The target was a bacterial NADPH-dependent FMN reductase-like domain-containing protein, with the sequence: MSGRKSMKVKLIVLFFLLSTNLYAGPRILILVAGMDNNVVLGKELKSIADKKGAQTTIVELEKLDLPLYFPSKEKNPGIMAKGRIKKFRQQMYQAQSFVFCVPEYSGGLPPVLANAIAWVSRKGPTKDWRYAFKNKKVVLCSWSQSKGNRVLEDMNTMFDYCGMKIMSEKIQINSQKRKNSRNLNRAISQLI

The starting design was a 63-residue minibinder, with the sequence: DDDDDDRLRELLAAILRKLYADDGEEPTDDDIEPYFAIIRPFLRSSDDPNRVFAALYNVLDQV

Backbone model:
Amino acid sequence: MSGRKSMKVKLIVLFFLLSTNLYAGPRILILVAGMDNNVVLGKELKSIADKKGAQTTIVELEKLDLPLYFPSKEKNPGIMAKGRIKKFRQQMYQAQSFVFCVPEYSGGLPPVLANAIAWVSRKGPTKDWRYAFKNKKVVLCSWSQSKGNRVLEDMNTMFDYCGMKIMSEKIQINSQKRKNSRNLNRAISQLI
Amino acid sequence: DDDDDDRLRELLAAILRKLYADDGEEPTDDDIEPYFAIIRPFLRSSDDPNRVFAALYNVLDQV
């Protein structure tokens, strides 16, 4: 009996906030690693997505400054790192879909990518360790000096394991494969 | 699916815990169920359930 009026107020607050968040355009998080090329690619993809009505944010993985992940570090990452980890997790949780723009280092994933995913693929708002990823769409992109096929394959393996829906139109830019605006538009349209 | 129901319940519980904290109370399962019953059909009929979950997480951050 107590809180009947309070429950109505809480219901009104919940549905008002939910409605405003639902009527906003889709939230896409673009994660970039490496030097200027993948940052430039990420910015161009943001421009395309925003023009299509999305709310896009770019995260530069190398600027997150996350400590190296290992289980004992999870309990006590340090006061400063705790805030950076929390903020990054929140960005991942809020996203409806993802774009990853990364170089191929040593024939595989950039270490900064593997580390960032390790920190997020943990129990968070729910008990499901895949909460940030599960059933969310992802576009895989690489602009690399090498072919870039191996980093795309490695991302596919990792994100499939995390339960993401990997989109079929990928972006692969290298010395033999120029940036193509039709490819960029098709890739983003998979998230709209 | 069953995982979506669990995610919804956990998010609603977290949101209500914040809202009830202003009153110095803890929400019960009975407090959560009316919100679950209203939102679950919406979640199930959505063409992109992750949009609903992302919106709920933003609500959690905002309360």
């Amino acid at each position: 009996m107590s809180g009947r009026k309070s429950m109505k107020v809480k219901l009104i607050v919940l549905f008002f906030l939910l409605s405003t968040n639902l009527y906003a355009g889709p939230r896409i998080l673009i994660l970039v690693a490496g030097m200027d090329n993948n940052v430039v690619l990420g910015k161009e993809l943001k421009s395309i997505a925003d023009k299509k009505g999305a709310q896009t944010t770019i995260v530069e993985l190398e600027k997150l400054d996350l400590p190296l992940y290992f289980p004992s570090k999870e309990k006590n990452p340090g006061i400063m790192a705790k805030g950076r980890i929390k903020k990054f997790r929140q960005q991942m949780y809020q996203a409806q879909s993802f774009v990853f723009c990364v170089p191929e280092y040593s024939g595989g994933l950039p270490p900064v990518l593997a580390n960032a995913i390790a920190w997020v693929s943990r129990k968070g708002p729910t008990k499901d360790w895949r909460y940030a990823f599960k059933n969310k769409k992802v576009v895989l992109c690489s602009w690399s000096q090498s072919k870039g096929n191996r980093v795309l394959e490695d991302m596919n393996t990792m994100f499939d394991y995390c339960g993401m829906k990997i989109m079929s139109e990928k972006i692969q830019i290298n010395s033999q494969k120029r940036k193509n605006s039709r490819n960029l538009n098709r890739a983003i349209s998979q998230l709209i | 699916d069953d995982d979506d129901d669990d995610r919804l319940r956990e998010l609603l519980a977290a949101i209500l815990r914040k809202l009830y904290a202003d009153d110095g109370e803890e929400p019960t399962d009975d407090d959560i169920e009316p919100y679950f019953a209203i939102i679950r059909p919406f979640l199930r009929s959505s063409d992109d359930p992750n949009r609903v979950f992302a919106a709920l997480y933003n609500v959690l951050d905002q309360v």

The site had two parts. One was a largely hydrophobic helical stretch near the target's N-terminus, including Met7, Lys10, Leu11, Leu14, Phe15, Leu17, Leu18, Asn21 and Leu22. The other was a more polar surface formed by target Tyr93, Gln94, Gln96 and the loop residues from Pro125 to Lys136. The binder's first and third helices reached both parts, while its second lay along the hydrophobic stretch. All structures were computed, and each change in binding reflects how a model rated the predicted interface, not a measurement.

## Step 1: positions 19 and 51

Binder Leu19 was changed to Glu and Arg51 to Met. Leu19, in the first helix, had rested against target Lys10. Arg51, in the third, had hydrogen-bonded to the backbone of target Leu22 and Ala24 and touched Leu22 and Gln96.

Predicted affinity fell sharply, and the starting design was retained. The variant could not be placed reliably on the target. Met cannot supply arginine's hydrogen bonds, and Glu puts a charge where a nonpolar side chain had been, so either could have been responsible.

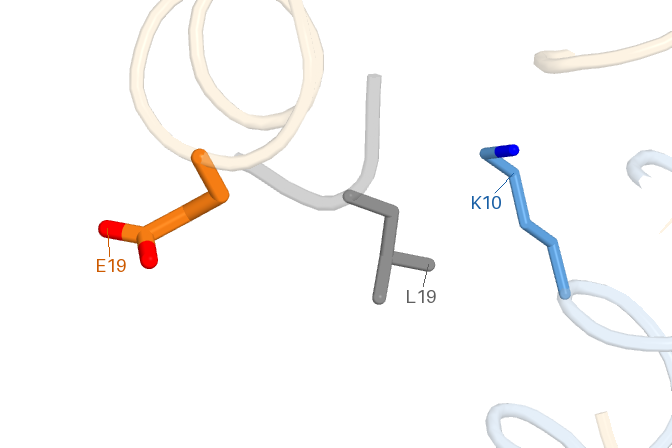
Binder Leu19 to Glu near target Lys10, overlaid on the earlier design's pose, with the old side chain in gray, the new one in orange and target residues in blue. The close-ups each come from a single predicted structure, whose polar contacts are dashed; some don't hold up in repeat predictions, and the text doesn't count them.

## Step 2: position 55

Ala55, in the binder's third helix, was changed to Gln. Its methyl group had sat against target Asn21 and Leu22.

The modelled interaction became much weaker, and the change was dropped. No dependable binding arrangement emerged. The helix probably approaches the target too closely here to accommodate a long side chain.

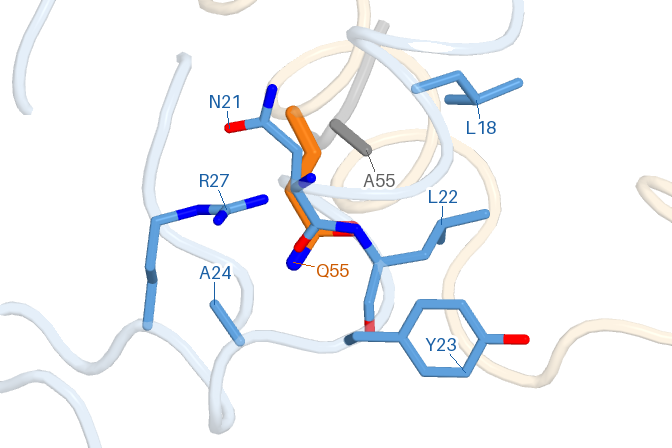
Ala55 to Gln, overlaid on the earlier pose, with target Leu18, Asn21, Leu22 and Arg27.

## Step 3: positions 38 and 42

In the binder's second helix, Ile38 was changed to Val and Phe42 to Tyr. Ile38 had contacted target Leu11 and Phe15, and Phe42 had leaned on target Leu22.

This variant was predicted to bind more weakly and was set aside. Its position on the target was uncertain. The added hydroxyl at 42 may have suited a leucine neighbor poorly, but its effect could not be separated from the trimming at 38.

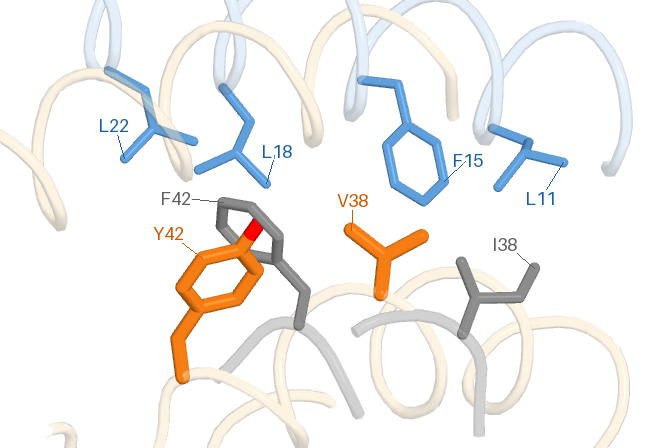
Ile38 to Val and Phe42 to Tyr, overlaid on the earlier pose, with target Leu11, Phe15, Leu18 and Leu22.

## Step 4: position 54

Ala54, in the binder's third helix, was changed to Ser. The alanine had only grazed the target segment from Tyr93 to Gln96.

Predicted affinity rose, making this the best design so far. Ser54 hydrogen-bonded to the backbone of target Gln94 and lay against Gln96. A hydroxyl adds little bulk, and it likely turned a loose approach into a specific polar contact. Elsewhere, binder Asp23 gained contacts with target Arg4 and Lys5, while binder Leu11 lost touch with target Tyr131.

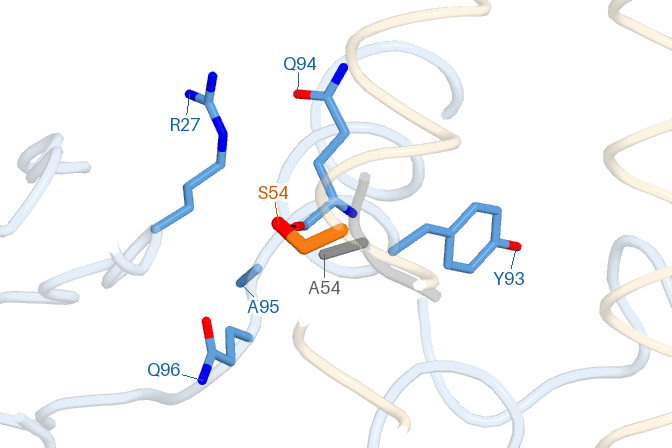
Ala54 to Ser beside target Tyr93, Gln94, Ala95 and Gln96.

## Step 5: positions 19 and 42

Binder Leu19 was changed to Ile and Phe42 to Arg. They had been in contact with target Lys10 and Leu22, respectively.

The predicted effect was strongly negative, and neither change was kept. The model found no convincing placement for the binder. Replacing an aromatic ring with a charged group beside a leucine is a plausible cause, although the branched Ile may also have fitted its helix less well.

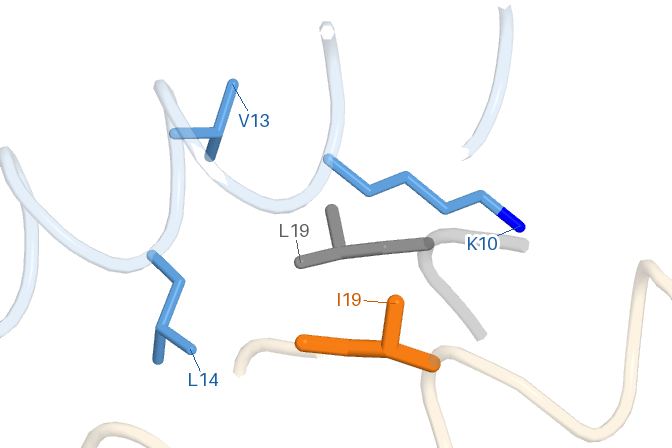
Leu19 to Ile with target Lys10, Val13 and Leu14.

## Step 6: position 51

Binder Arg51 was changed to Asp. In the best design so far, the arginine hydrogen-bonded to the backbone of target Leu22 and lay alongside Gln96.

Predicted affinity dropped steeply, so Arg51 stayed. The variant had no well-defined bound structure. Asp is much shorter, opposite in charge and unable to donate a hydrogen bond to a backbone carbonyl. This single change suggested that losing Arg51 could also have been enough to explain step 1.

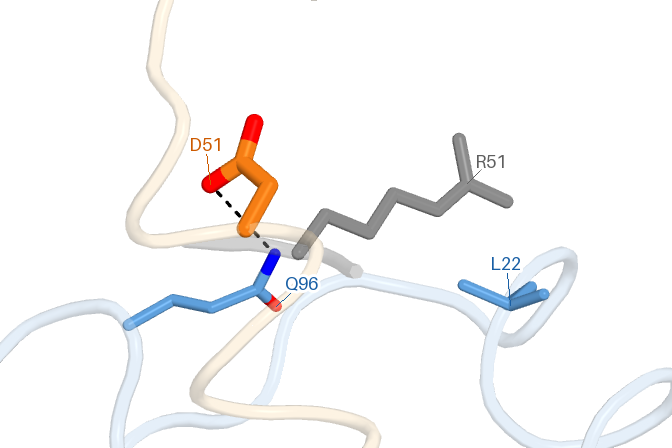
Arg51 to Asp with target Leu22 and Gln96.

## Step 7: position 58

Asn58, in the binder's third helix, was changed to Ala. It had been sitting against target Asn21, with hydrogen bonds to Asn21 and Arg27.

The modelled interaction grew stronger, and Ala58 was carried forward alongside Ser54. The alanine still touched target Asn21, though both hydrogen bonds were gone. The contacts alone did not explain the gain. Alanine favors helix formation more than asparagine does, which may have outweighed the lost bonds.

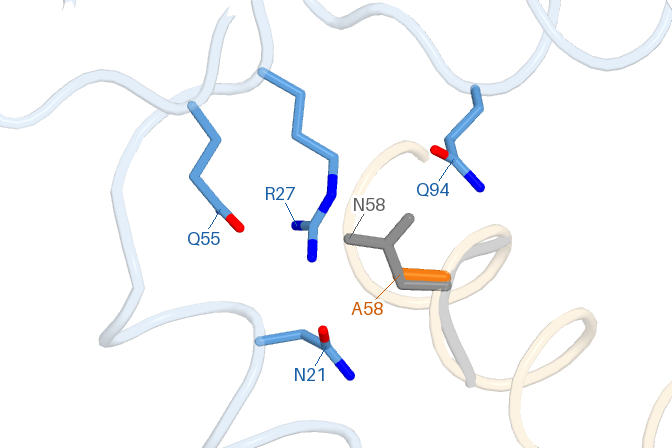
Asn58 to Ala among target Asn21, Arg27, Gln55 and Gln94.

## Step 8: positions 23 and 39

Binder Asp23 was changed to Tyr and Ile39 to Ala. Asp23, in the first helix, had formed a salt bridge with target Lys10, and Ile39, in the second, had contacted target Leu14.

The variant was predicted to bind far more weakly and was discarded. Its placement was unreliable. A charge pair and a hydrophobic contact had been removed together, and either loss may have mattered.

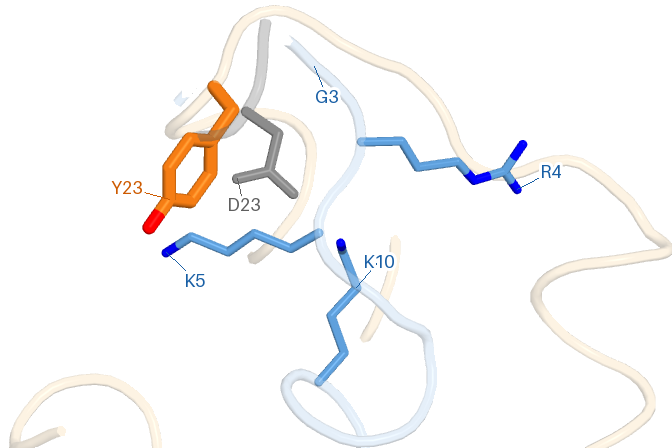
Asp23 to Tyr, overlaid on the earlier pose, with target Gly3, Arg4, Lys5 and Lys10.

## Step 9: position 59

Val59, in the binder's third helix, was changed to Ile. The valine had nestled against target Leu17 and Leu18.

Predicted affinity fell, and Val59 was retained. Ile59 kept both contacts and also reached target Leu14, but binder Ala58 parted from target Asn21 and several contacts of the second helix shifted. The extra carbon may have nudged the binder out of a better fit.

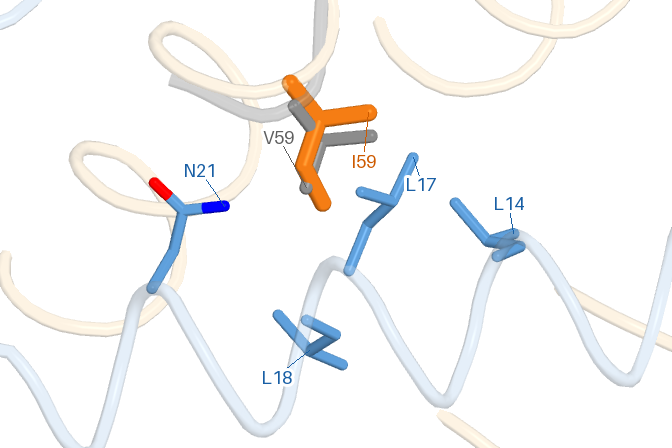
Val59 to Ile with target Leu14, Leu17, Leu18 and Asn21.

## Step 10: position 56

Leu56, also in the binder's third helix, was changed to Phe. It had rested on target Leu18.

The predicted effect was negative, and the change was not adopted. Phe56 touched the same leucine and gained no new partner. The contacts offered no clear cause, though a rigid ring may fit this space less well than leucine.

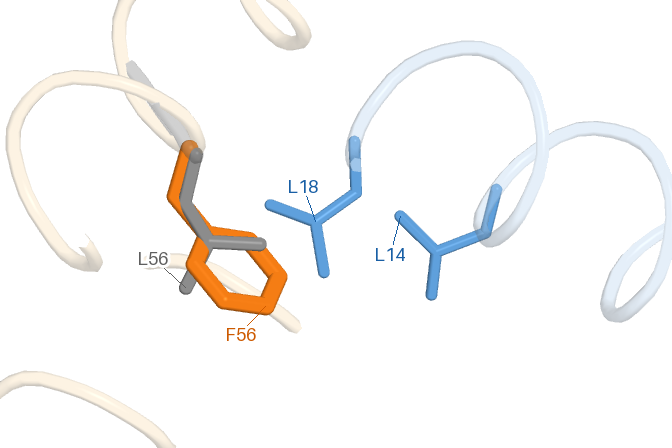
Leu56 to Phe with target Leu14 and Leu18.

## Step 11: positions 25 and 52

Binder Glu25 was changed to Met and Val52 to Pro. Glu25, in a loop, had no consistent contact with the target, while Val52, in the third helix, only brushed target Leu18 and Leu22.

The modelled interaction weakened greatly, leaving the best design so far unchanged. No trustworthy complex was predicted. Proline lacks the backbone NH used in helical hydrogen bonding and may have distorted the helix next to Arg51, although it was not tested alone.

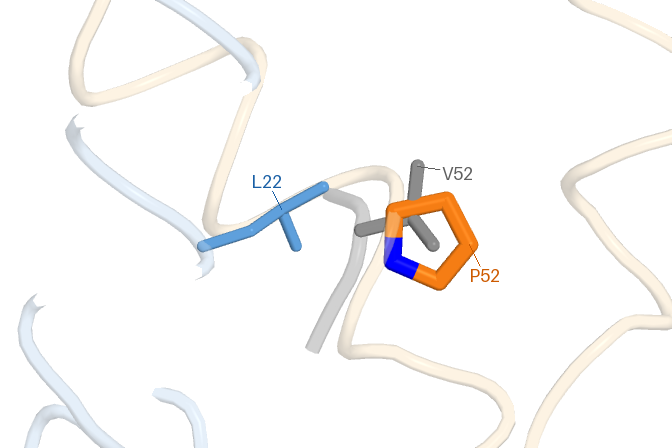
Val52 to Pro, overlaid on the earlier pose, with target Leu22.

## Step 12: position 54

Binder Ser54 was changed back to Ala, this time with Ala58 present. The serine had hydrogen-bonded to the backbone of target Gln94 and touched Gln96.

Predicted affinity fell substantially, so Ser54 remained. Ala54 still met target Gln96 but could not make the hydrogen bond, and binder Tyr57 lost its contacts with target Tyr131. Together with step 4, this pointed to the hydroxyl as an anchor for the third helix.

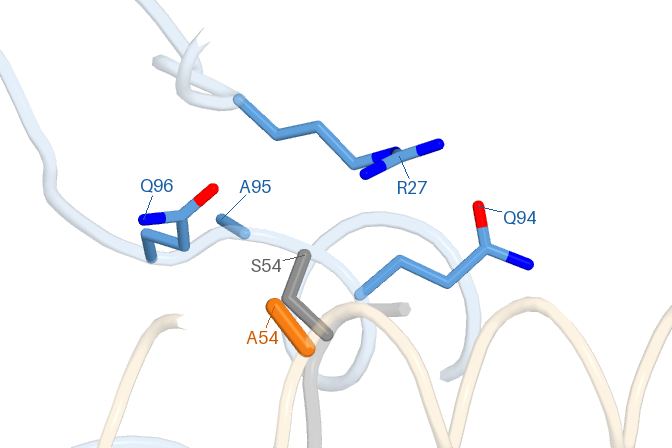
Ser54 to Ala with target Arg27, Gln94, Ala95 and Gln96.

## Step 13: positions 51 and 62

Binder Arg51 was changed to Val and Gln62 to Lys. Arg51 had contacted target Leu22 and Gln96, with a hydrogen bond to the Leu22 backbone. Gln62, near the end of the third helix, had hydrogen-bonded to target Asn21.

The predicted effect was large and negative, and both changes were rejected. Val51 hardly reached either former partner. Lys62 preserved the bond to Asn21 but brought a positive charge close to target Arg27. Binder Phe42 also lost contact with target Leu22. Both the missing arginine and the charge repulsion could have contributed.

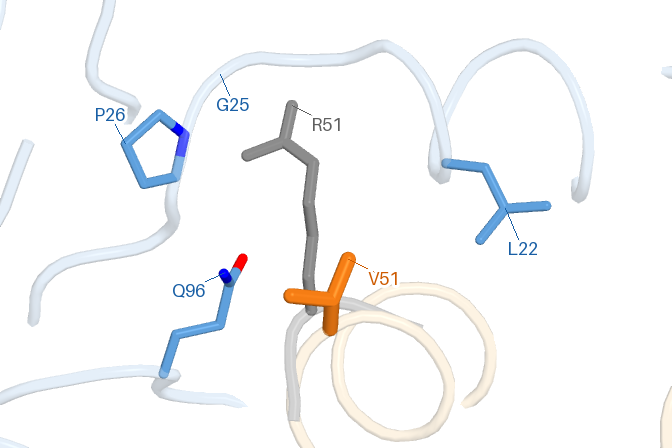
Arg51 to Val with target Leu22, Gly25, Pro26 and Gln96.

## Step 14: position 55

Binder Ala55, lying against target Asn21 and Leu22, was changed to Ile.

The variant was predicted to bind much more weakly, and Ala55 was kept. Ile55 touched the same two residues, but farther away binder Ile15 lost target Leu14, and binder Pro34 and Tyr35 lost a contact and a hydrogen bond with target Met7. The added bulk may have tilted the binder. Since both polar Gln and nonpolar Ile fared badly, size was the likely constraint.

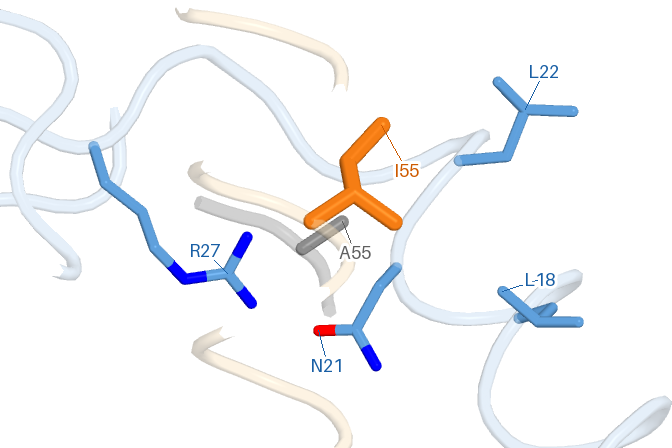
Ala55 to Ile with target Leu18, Asn21, Leu22 and Arg27.

## Step 15: positions 11 and 35

Binder Leu11 was changed to Ile and Tyr35 to Phe. Leu11, in the first helix, no longer made a lasting target contact. Tyr35, in the second, lay among target Met7, Lys10, Leu11 and Leu14 and hydrogen-bonded to the Met7 backbone.

Predicted affinity rose, and both changes entered the best design so far. Phe35 kept all four neighbors without the hydrogen bond, and Ile11 remained clear of the target. Binder Arg7 gained a contact with target Thr126, and binder Ile38 with target Phe15. A plain ring may suit this mostly nonpolar patch, but Ile11 could also have helped by adjusting the binder's own packing.

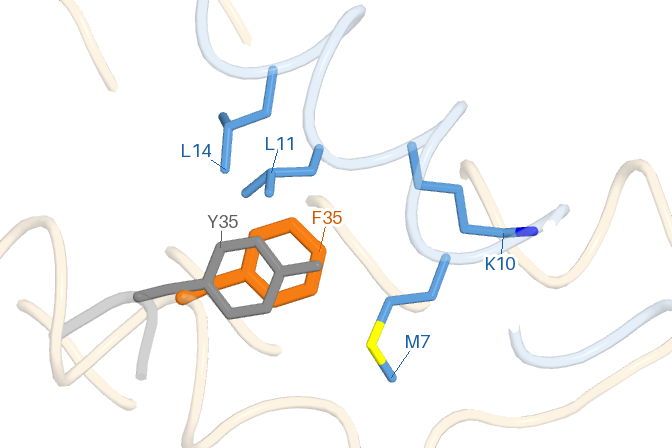
Tyr35 to Phe among target Met7, Lys10, Leu11 and Leu14.

## Step 16: positions 34 and 38

In the binder's second helix, Pro34 was changed to Val and Ile38 to Ala. Pro34 had touched target Met7, and Ile38 had touched target Leu11 and Phe15.

This variant was predicted to bind more tightly and became the best design so far. Val34 still met Met7, while Ala38 retained only Phe15. Binder Asn50 gained a hydrogen bond to the backbone of target Lys134, whereas binder Tyr57 and Val59 lost contact with target Tyr131 and Leu18, respectively. Removing the proline and reducing bulk may have let the helix settle differently, but neither change could be credited alone.

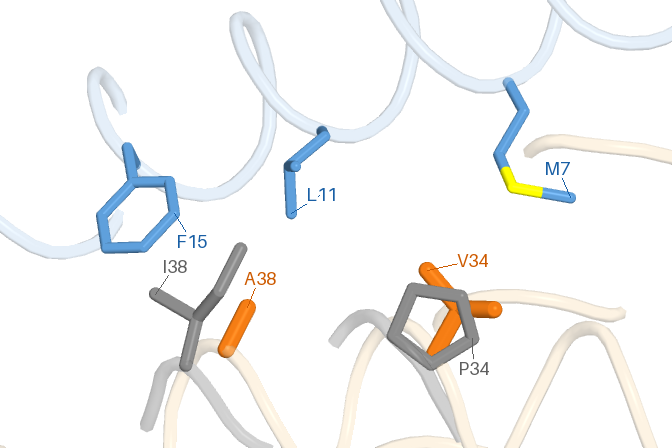
Pro34 to Val and Ile38 to Ala with target Met7, Leu11 and Phe15.

## Step 17: positions 20 and 42

Binder Tyr20 was changed to Phe and Phe42 to Ile. Tyr20, in the first helix, had lain against target Lys10, and Phe42 against target Leu22.

The modelled interaction became far weaker, and the pair was not kept. The binder's location on the target could not be resolved. Ile may have been too short to replace the ring at 42, or the Tyr20 hydroxyl may have mattered.

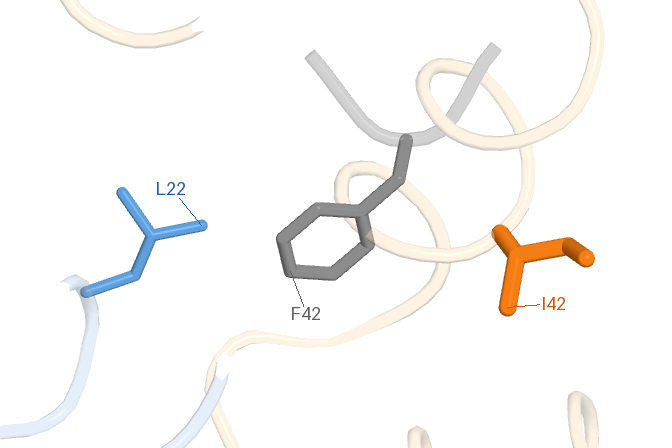
Phe42 to Ile with target Leu22.

## What the predictions favor

The best design overall came from step 16, with the sequence: DDDDDDRLREILAAILRKLYADDGEEPTDDDIEVFFAAIRPFLRSSDDPNRVFSALYAVLDQV

It carried Leu11 to Ile, Pro34 to Val, Tyr35 to Phe, Ile38 to Ala, Ala54 to Ser and Asn58 to Ala. It was predicted to bind much more tightly than the starting design, and its interface was modelled with confidence.

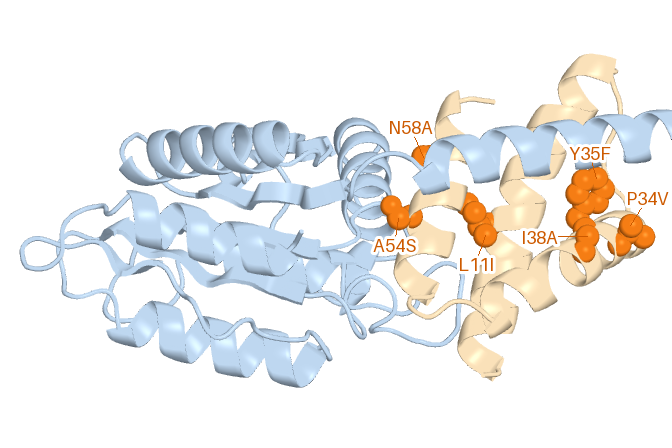
The final complex, with the target in pale blue, the binder in pale orange and the side chains that differ from the start as orange spheres.

The clearest preferences lay in the binder's third helix. The predictions favor Arg51, long enough to hydrogen-bond to the backbone of target Leu22, and Ser54, whose hydroxyl meets the backbone of target Gln94. They favor small alanines at 55 and 58 against target Asn21, and moderately sized aliphatic residues at 56 and 59 against target Leu18 and Leu17.

Along the rest of the hydrophobic stretch, the favored design offered nonpolar side chains: Val34 and Phe35 near target Met7, Ala38 and Ile39 near Phe15, and Phe42 on Leu22. Binder Leu19, Tyr20 and Asp23 surrounded target Lys10, with Asp23 supplying the opposite charge. These positions were altered only in pairs, so their individual requirements are less certain, although every variant that replaced Phe42 lost predicted affinity.

The predictions argue against replacing Arg51, removing the hydroxyl at 54, or adding bulk at 55, 56 or 59. More tentatively, they disfavor proline at 52 and a positive charge near target Arg27. Close fit with a few well-placed hydrogen bonds appeared to matter more than larger side chains or additional contacts.